Interface swaps in a minibinder against a DUF4286 domain-containing protein

The binder covered a surface made up of a helix, the loop that follows it and an adjoining strand on the target, a DUF4286 domain-containing protein from Xanthomonadales. All structures and outcomes described here were predicted by computation, and none was measured in an experiment.

Target sequence: MSAGVVYEVNLDLDAAIADDYRAWLGPHTREILALPGFLEARIHTQLDPPAEPGRVRLSVRYRLDRQESLDAYVRDHAPRMRADAVARFGDRFSATRRVLRED

Starting minibinder, 79 residues: NNVSAGDLPFLEEFLDAMEKGGGPAAFLAIIKKHRATESLKEALKERAAELYPRKYEDFSDALDYFFEEGRKKGLLRKQ

The predicted pose of the binder on its target:
């Protein structure tokens, strides 16, 4: 088996939509967690460095069994999942992403 | 990228909905209303890259999804 991977999604939210975003994010992460190869999902609020005024920063860390599972997610599901977020929140959020290998 | 003056209302309306968060059904309604072609997806991606470069990955994937849904539902005009 290949080494596990962590898929990290770092979110910068307009504070005005942060409560709505969190309410959407819970079911969203649970749906993703049900996909093949996803082992765990954890949502964190960034404390340091602090978000800029009027912003909230979150980090969602998904642990997966291997890179192939993440590749399949990106190919088969991510467009729909990202479209849902864009459709709901427009330009009031942004996301950056990292993929990390467990050593 | 072939964008005519007649396409500008679609591009403007779609980009506005992307900025504001128009809801999932709004994008399919915009595609249907304007009888969008496949080629306009690439024009939207180009404009999104110019206007929202830090959000481009998400907007580009969303555009792919909405046009694919439009295609599945027969809403796109043949070019």
């Amino acid at each position: 088996m290949s080494a596990g991977v962590v898929y990290e999604v770092n979110l910068d939210l307009d504070a005005a939509i942060a409560d709505d975003y969190r309410a959407w994010l819970g079911p969203h992460t649970r749906e993703i967690l049900a996909l093949p190869g996803f082992l765990e999902a954890r949502i964190h609020t960034q404390l340091d460095p602090p978000a800029e005024p009027g912003r909230v920063r979150l980090s969602v860390r998904y642990r997966l069994d291997r890179q192939e599972s993440l590749d399949a997610y990106v190919r088969d599901h991510a467009p729909r999942m990202r479209a849902d977020a864009v459709a709901r929140f427009g330009d009031r959020f942004s996301a950056t992403r990292r993929v990390l290998r467990e050593d | 990228n072939n964008v005519s003056a007649g396409d500008l209302p679609f591009l403007e309306e779609f980009l506005d909905a992307m900025e504001k968060g128009g809801g999932p059904a709004a994008f399919l309604a915009i595609i249907k209303k304007h009888r969008a072609t496949e080629s306009l997806k690439e024009a939207l991606k180009e404009r999104a890259a110019e206007l929202y470069p830090r959000k481009y990955e998400d907007f580009s994937d969303a555009l792919d999804y909405f046009f694919e849904e439009g295609r599945k539902k027969g809403l796109l005009r043949k070019q």

In the starting model, the binder's fourth helix lay against the target helix around Ala83 and Val86 and reached Ser94 and Arg97 on the strand. The region joining the binder's first two helices met target Ala87 and Asp91. Each mutant was made from, and compared with, the best design at that point, called the reference.

The mutant changing glycine 21 to tyrosine was predicted to be a far worse binder than the reference. Binder Gly21 sat in a loop that grazed target residues Val86 to Gly90, and the mutant could not be placed reliably. The ring may have lacked room, or the loop may have needed a backbone shape that glycine adopts most easily.

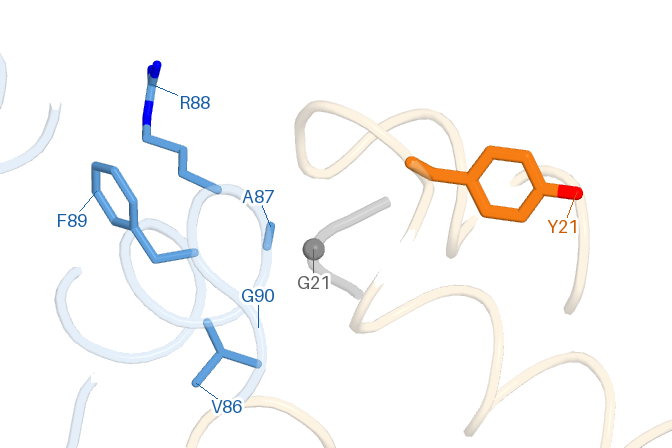
Glycine 21 to tyrosine, overlaid on the reference pose, with the old residue in gray, the new side chain in orange and target Val86 to Gly90 in blue. These views use one predicted model apiece and draw its polar contacts as dashes; the description keeps to bonds found in a majority of the models.

Swapping glutamate 57 to serine seemed to hurt predicted binding. From the binder's fourth helix, Glu57 had formed salt bridges with target Arg82 and Arg97, linking the target's helix and strand. Serine is short and neutral, so the loss of these pairings probably explained why no dependable binding arrangement emerged.

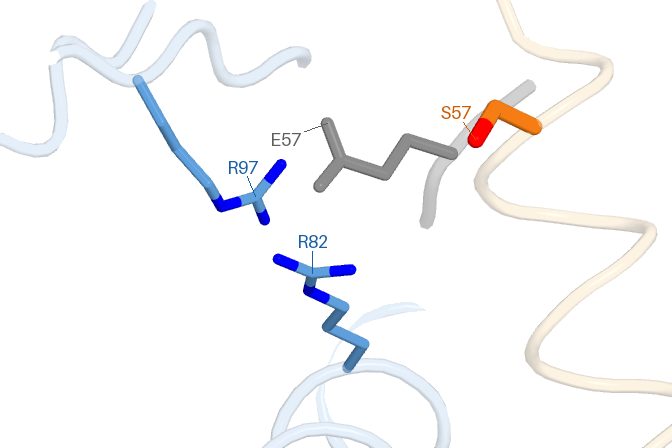
Glutamate 57 to serine, beside target Arg82 and Arg97.

For alanine 62 to glycine, the prediction was a loss in affinity. The methyl group of Ala62, midway along the binder's fourth helix, had rested on target Ala83 and Val86, and without it the binder's placement was uncertain. Glycine presumably gave up that nonpolar contact and may also have loosened the helix.

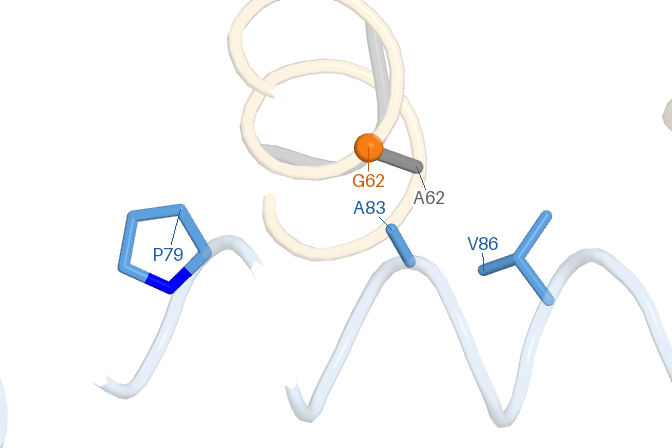
Alanine 62 to glycine, with target Pro79, Ala83 and Val86.

With the swap of aspartate 61 to tryptophan, the modelled complex bound far less tightly than the reference. Binder Asp61 had nestled against target Pro79 and Arg82 and formed a salt bridge with the arginine. The mutant gave no trustworthy complex, plausibly because the swap removed the charge and pushed a bulky ring toward the target helix.

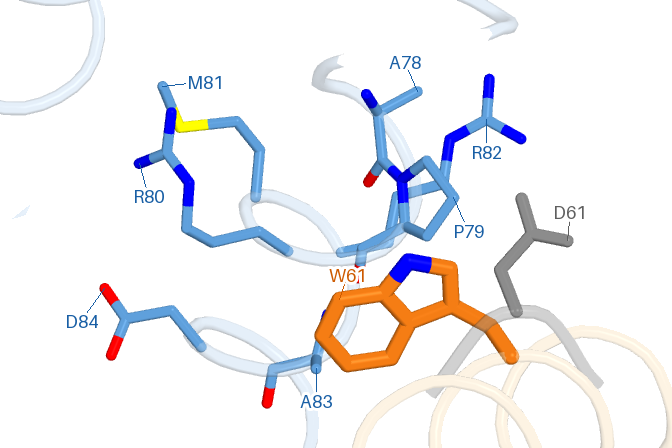
Aspartate 61 to tryptophan, overlaid on the reference pose beside target Ala78 to Asp84.

Changing glycine 22 to lysine was expected to raise affinity greatly, and this mutant became the reference. Gly22, in the binder loop, had shared a backbone hydrogen bond with target Ala87, whereas the lysine only brushed that residue. Binder Phe59 gained contact with target Gly90, while binder Pro24 lost contact with target Ala87. These shifts did not account for so large a gain, although replacing a flexible glycine may have steadied the loop.

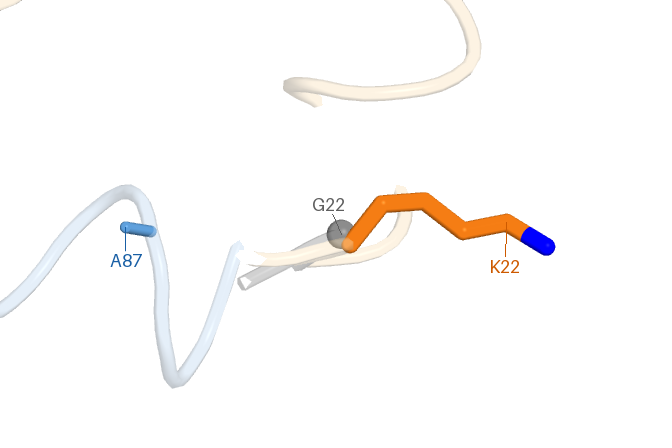
Glycine 22 to lysine, near target Ala87.

The glutamate 57 to glutamine mutant was computed to be a far worse binder than the new reference. Its position on the target was poorly defined. Glutamine has nearly the shape of glutamate but cannot form salt bridges with target Arg82 and Arg97. Together with the serine result, this suggested that the negative charge was what mattered here.

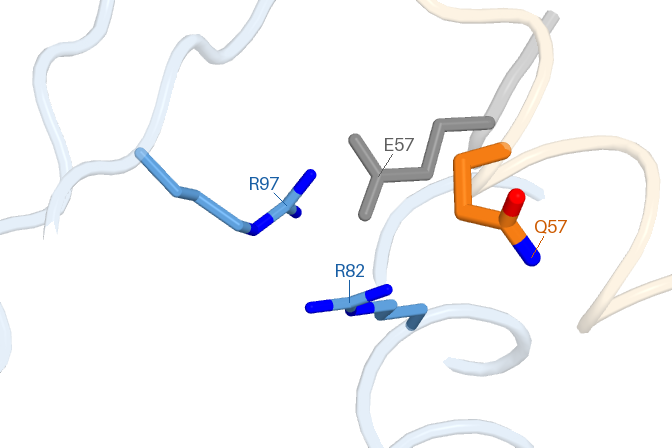
Glutamate 57 to glutamine, overlaid on the reference pose with target Arg82 and Arg97.

The swap of glutamate 19 to alanine appeared to help modelled binding and was carried forward with Lys22. Glu19, in the binder's first helix, had held its negative charge close to that of target Asp91. Alanine kept both the backbone hydrogen bond and the packing with that aspartate, and binder Pro24 regained its contact with target Ala87. Relief of charge repulsion was the likely benefit.

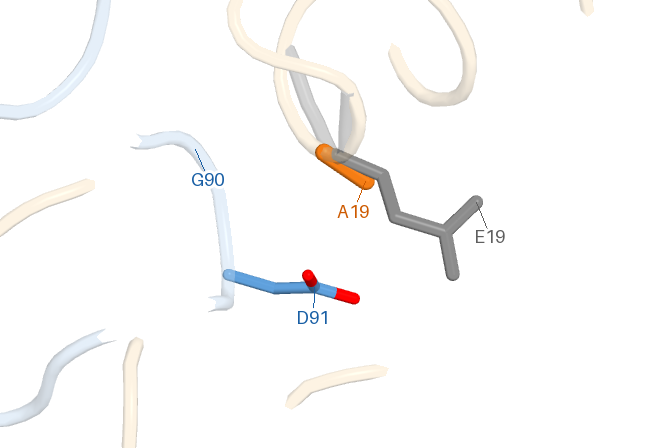
Glutamate 19 to alanine, next to target Gly90 and Asp91.

For alanine 62 to methionine, the calculation pointed to a large loss in affinity. The methionine still touched target Ala83 and Val86 and also reached Ala87. The added contact evidently did not compensate, perhaps because a long side chain fitted poorly where the two helices came close together.

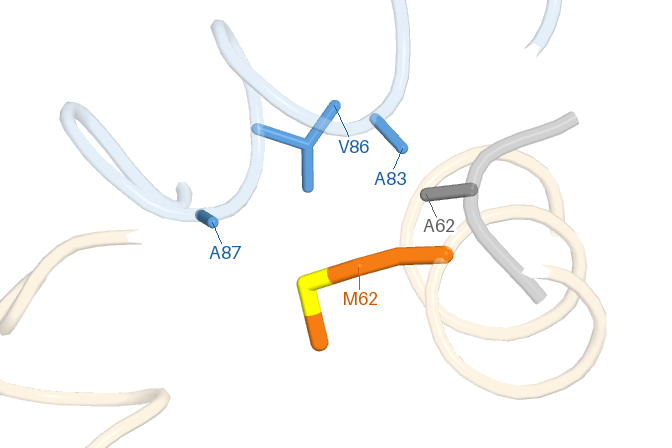
Alanine 62 to methionine, against target Ala83, Val86 and Ala87.

After the swap of aspartate 58 to isoleucine, the complex was predicted to hold together far less tightly than the reference. Asp58, on the binder's fourth helix, had formed a salt bridge with Arg97 on the target strand, and the mutant had no well-supported placement. A branched nonpolar side chain probably left the arginine short of a charged partner.

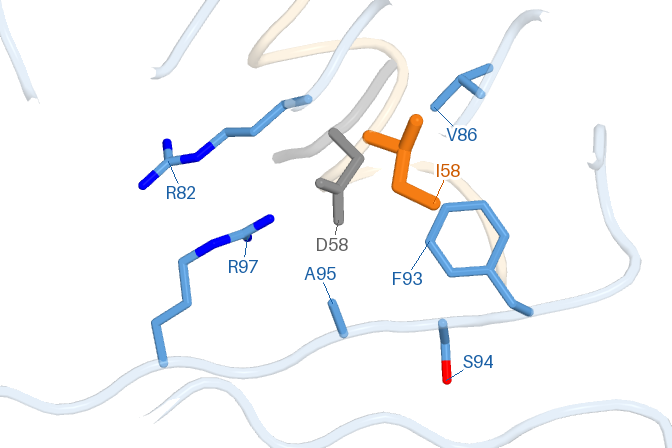
Aspartate 58 to isoleucine, with target Arg82, Val86, Phe93 and Arg97 among the residues drawn.

Changing arginine 54 to isoleucine in the binder was expected to lower affinity sharply. Both side chains, on the fourth helix, only skimmed target Ser94, so direct contacts did not explain the result. Elsewhere, binder Pro24 and Tyr52 lost their respective contacts with target Ala87 and Asp91, and a hydrogen bond from binder Lys55 moved from the backbone of target Gly90 to that of Asp91. The arginine may have supported the interface indirectly.

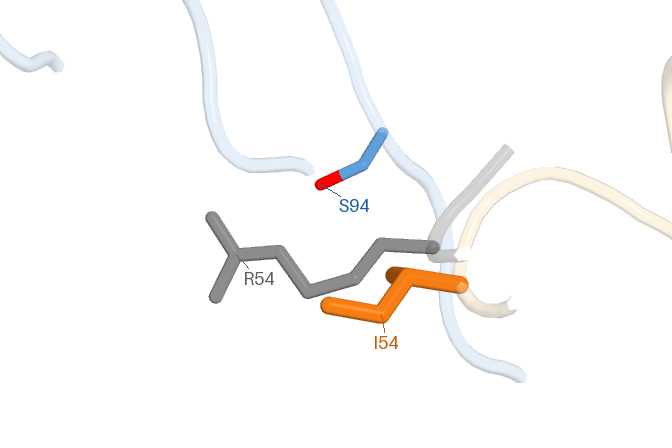
Arginine 54 to isoleucine, near target Ser94.

The phenylalanine 59 to leucine mutant was modelled as a much poorer binder than the reference. The ring of binder Phe59 had spanned Val86 on the target helix and Gly90 in the following loop, but leucine reached only Val86. Binder Pro24, Tyr52 and Lys55 also lost packing contacts, although binder Glu57 gained one with target Arg82. Nonpolar character alone seemed insufficient without the reach of the flat ring.

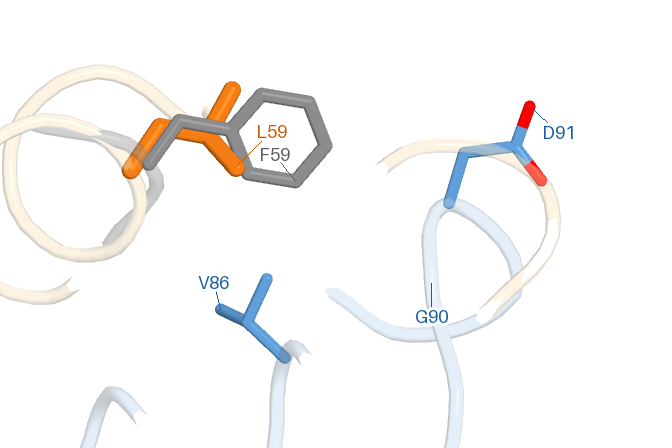
Phenylalanine 59 to leucine, with target Val86, Gly90 and Asp91.

Swapping lysine 55 to glutamate in the binder seemed to hurt predicted binding severely. The lysine had donated hydrogen bonds to the backbone of target Gly90 and Phe93 while lying against Asp91, Phe93 and Ser94. Glutamate retained only the Asp91 contact, and binder Ala19 lost its hold on that same target residue. A carboxylate cannot donate these bonds, and it was probably repelled by the aspartate as well.

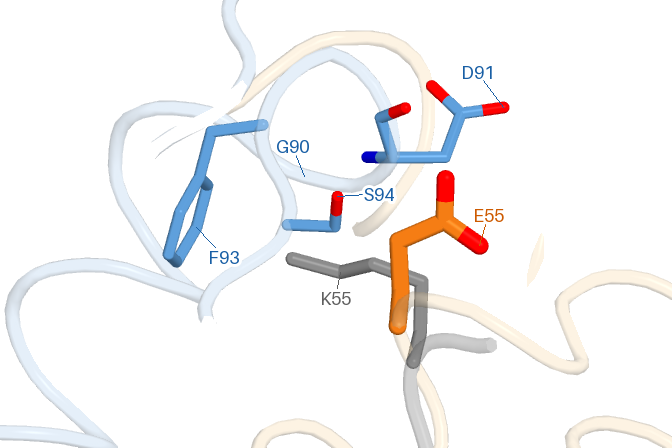
Lysine 55 to glutamate, with target Gly90, Asp91, Phe93 and Ser94.

For aspartate 61 to glutamate, the computed outcome was a loss in affinity. Despite its unchanged charge, the longer side chain scarcely met target Arg82, giving up the salt bridge and the packing against target Pro79. Binder Glu57 also lost both of its salt bridges. One extra methylene apparently disturbed the geometry of the charged cluster.

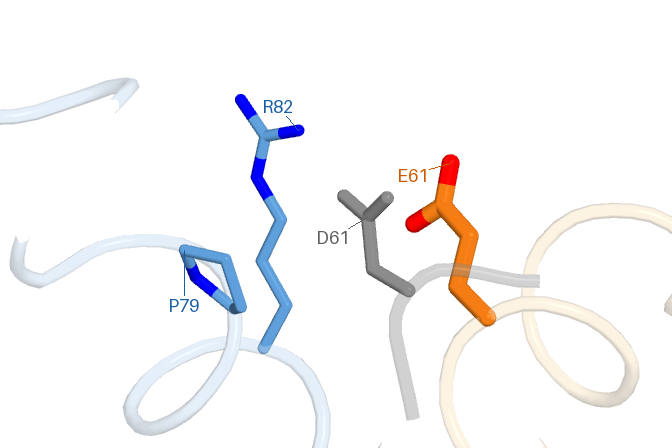
Aspartate 61 to glutamate, beside target Pro79 and Arg82.

With aspartate 58 changed to tryptophan, the modelled complex bound much less tightly than the reference. The ring spread over target Val9, Arg82, Phe93, Ala95 and Arg97, but the salt bridge to Arg97 was gone, as was the hydrogen bond from binder Lys55 to target Gly90. As with isoleucine, nonpolar bulk seemed a poor substitute for the charge pair.

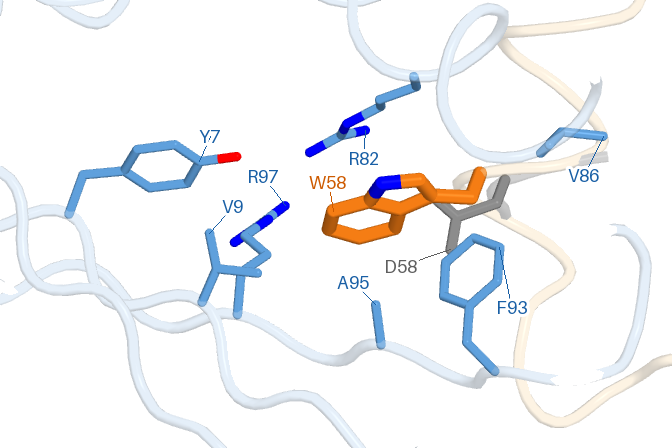
Aspartate 58 to tryptophan, among target residues including Val9, Arg82, Phe93, Ala95 and Arg97.

The swap of lysine 55 to glutamine in the binder was expected to raise affinity, and it joined Ala19 and Lys22 in the reference. Glutamine hydrogen-bonded to the backbone of target Asp91 and Phe93, where lysine had used Gly90 and Phe93, and it stayed against Asp91 and Ser94. Binder Phe59 gained contact with target Asp91, though binder Arg54 came near the like-charged target Arg55. Taken with the glutamate result, this implied that hydrogen-bond donation mattered more here than positive charge.

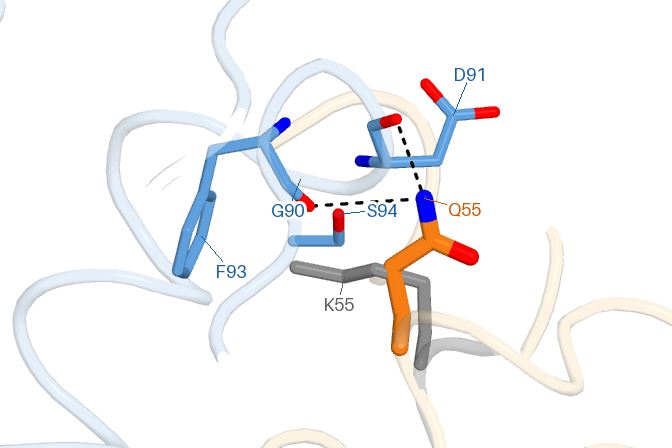
Lysine 55 to glutamine, with target Gly90, Asp91, Phe93 and Ser94.

The alanine 62 to tryptophan mutant was predicted to be a far worse binder than this reference. Alanine had fitted against target Ala83 and Val86, whereas tryptophan yielded no credible arrangement of the complex. Alongside glycine and methionine, this pointed to a space suited to a methyl group and little more.

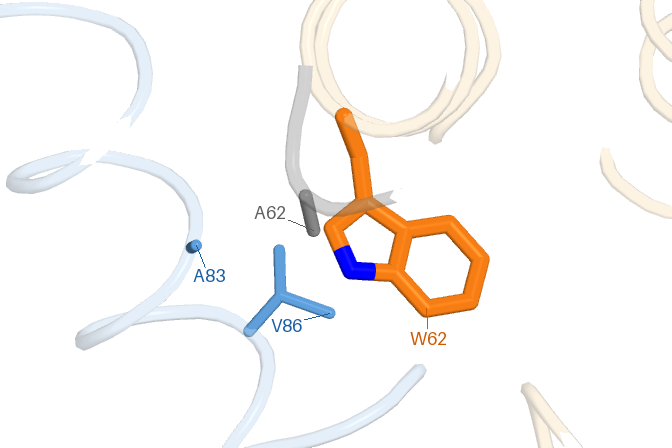
Alanine 62 to tryptophan, with target Ala83 and Val86.

Changing lysine 20 to histidine seemed to make little difference to modelled binding, and the reference was retained. The backbone of Lys20, in the binder's first helix, had hydrogen-bonded to target Arg92, while histidine made only glancing contact with target Gly90. That bond apparently contributed little.

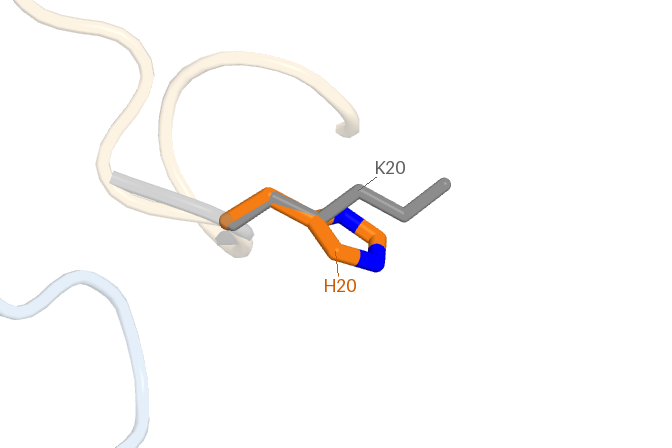
Lysine 20 to histidine, with no target residue close enough to be drawn.

For glycine 70 to alanine, the prediction was no real difference in affinity, and the swap was not kept. Neither residue, on the binder's fourth helix, made lasting contact with the target, which probably explained the tolerance. Binder Phe66 lost its contact with target Ala87 at no evident net cost.

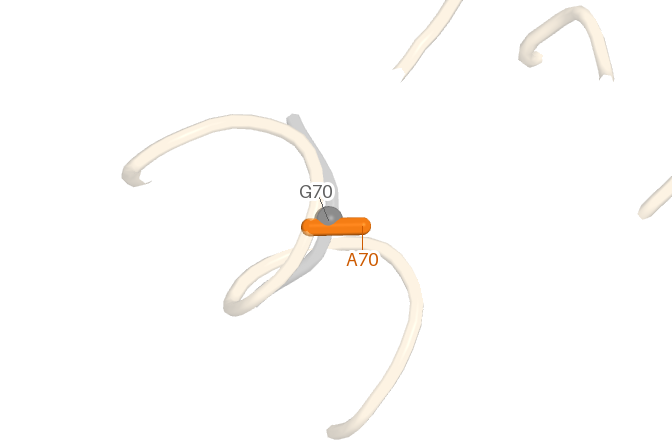
Glycine 70 to alanine, with no target residue within drawing range.

The best design overall combined glutamate 19 to alanine, glycine 22 to lysine and lysine 55 to glutamine. It was predicted to bind far better than the starting design, and its interface was modelled with confidence.

Final sequence: NNVSAGDLPFLEEFLDAMAKGKGPAAFLAIIKKHRATESLKEALKERAAELYPRQYEDFSDALDYFFEEGRKKGLLRKQ

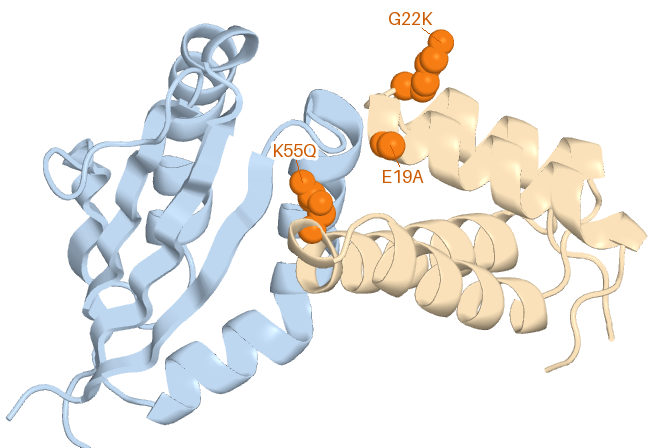
The whole final complex, with the target in pale blue, the binder in pale orange and the side chains that differ from the start as orange spheres.

Against this target, the predictions favored a binder helix with acidic side chains facing target Arg82 and Arg97, namely glutamate at 57 and aspartate at 58 and 61. Every neutral replacement at these positions lowered predicted affinity, as did the longer acid at 61. Beside this cluster they favored a close nonpolar fit, with alanine at 62 against target Ala83 and Val86 and phenylalanine at 59 reaching from the target helix to its loop. Binder Pro24, Phe27, Tyr65 and Phe66 also lay against the target helix but were not varied.

Around target Asp91, the predictions favored a neutral hydrogen-bond donor at binder position 55 and a small uncharged residue at 19, with acids avoided at both. They also favored glycine over tyrosine at 21, lysine over glycine at 22 and arginine over isoleucine at 54, for reasons the direct contacts left unclear. They disfavored bulky side chains at 58, 61 and 62, even where these touched more of the target.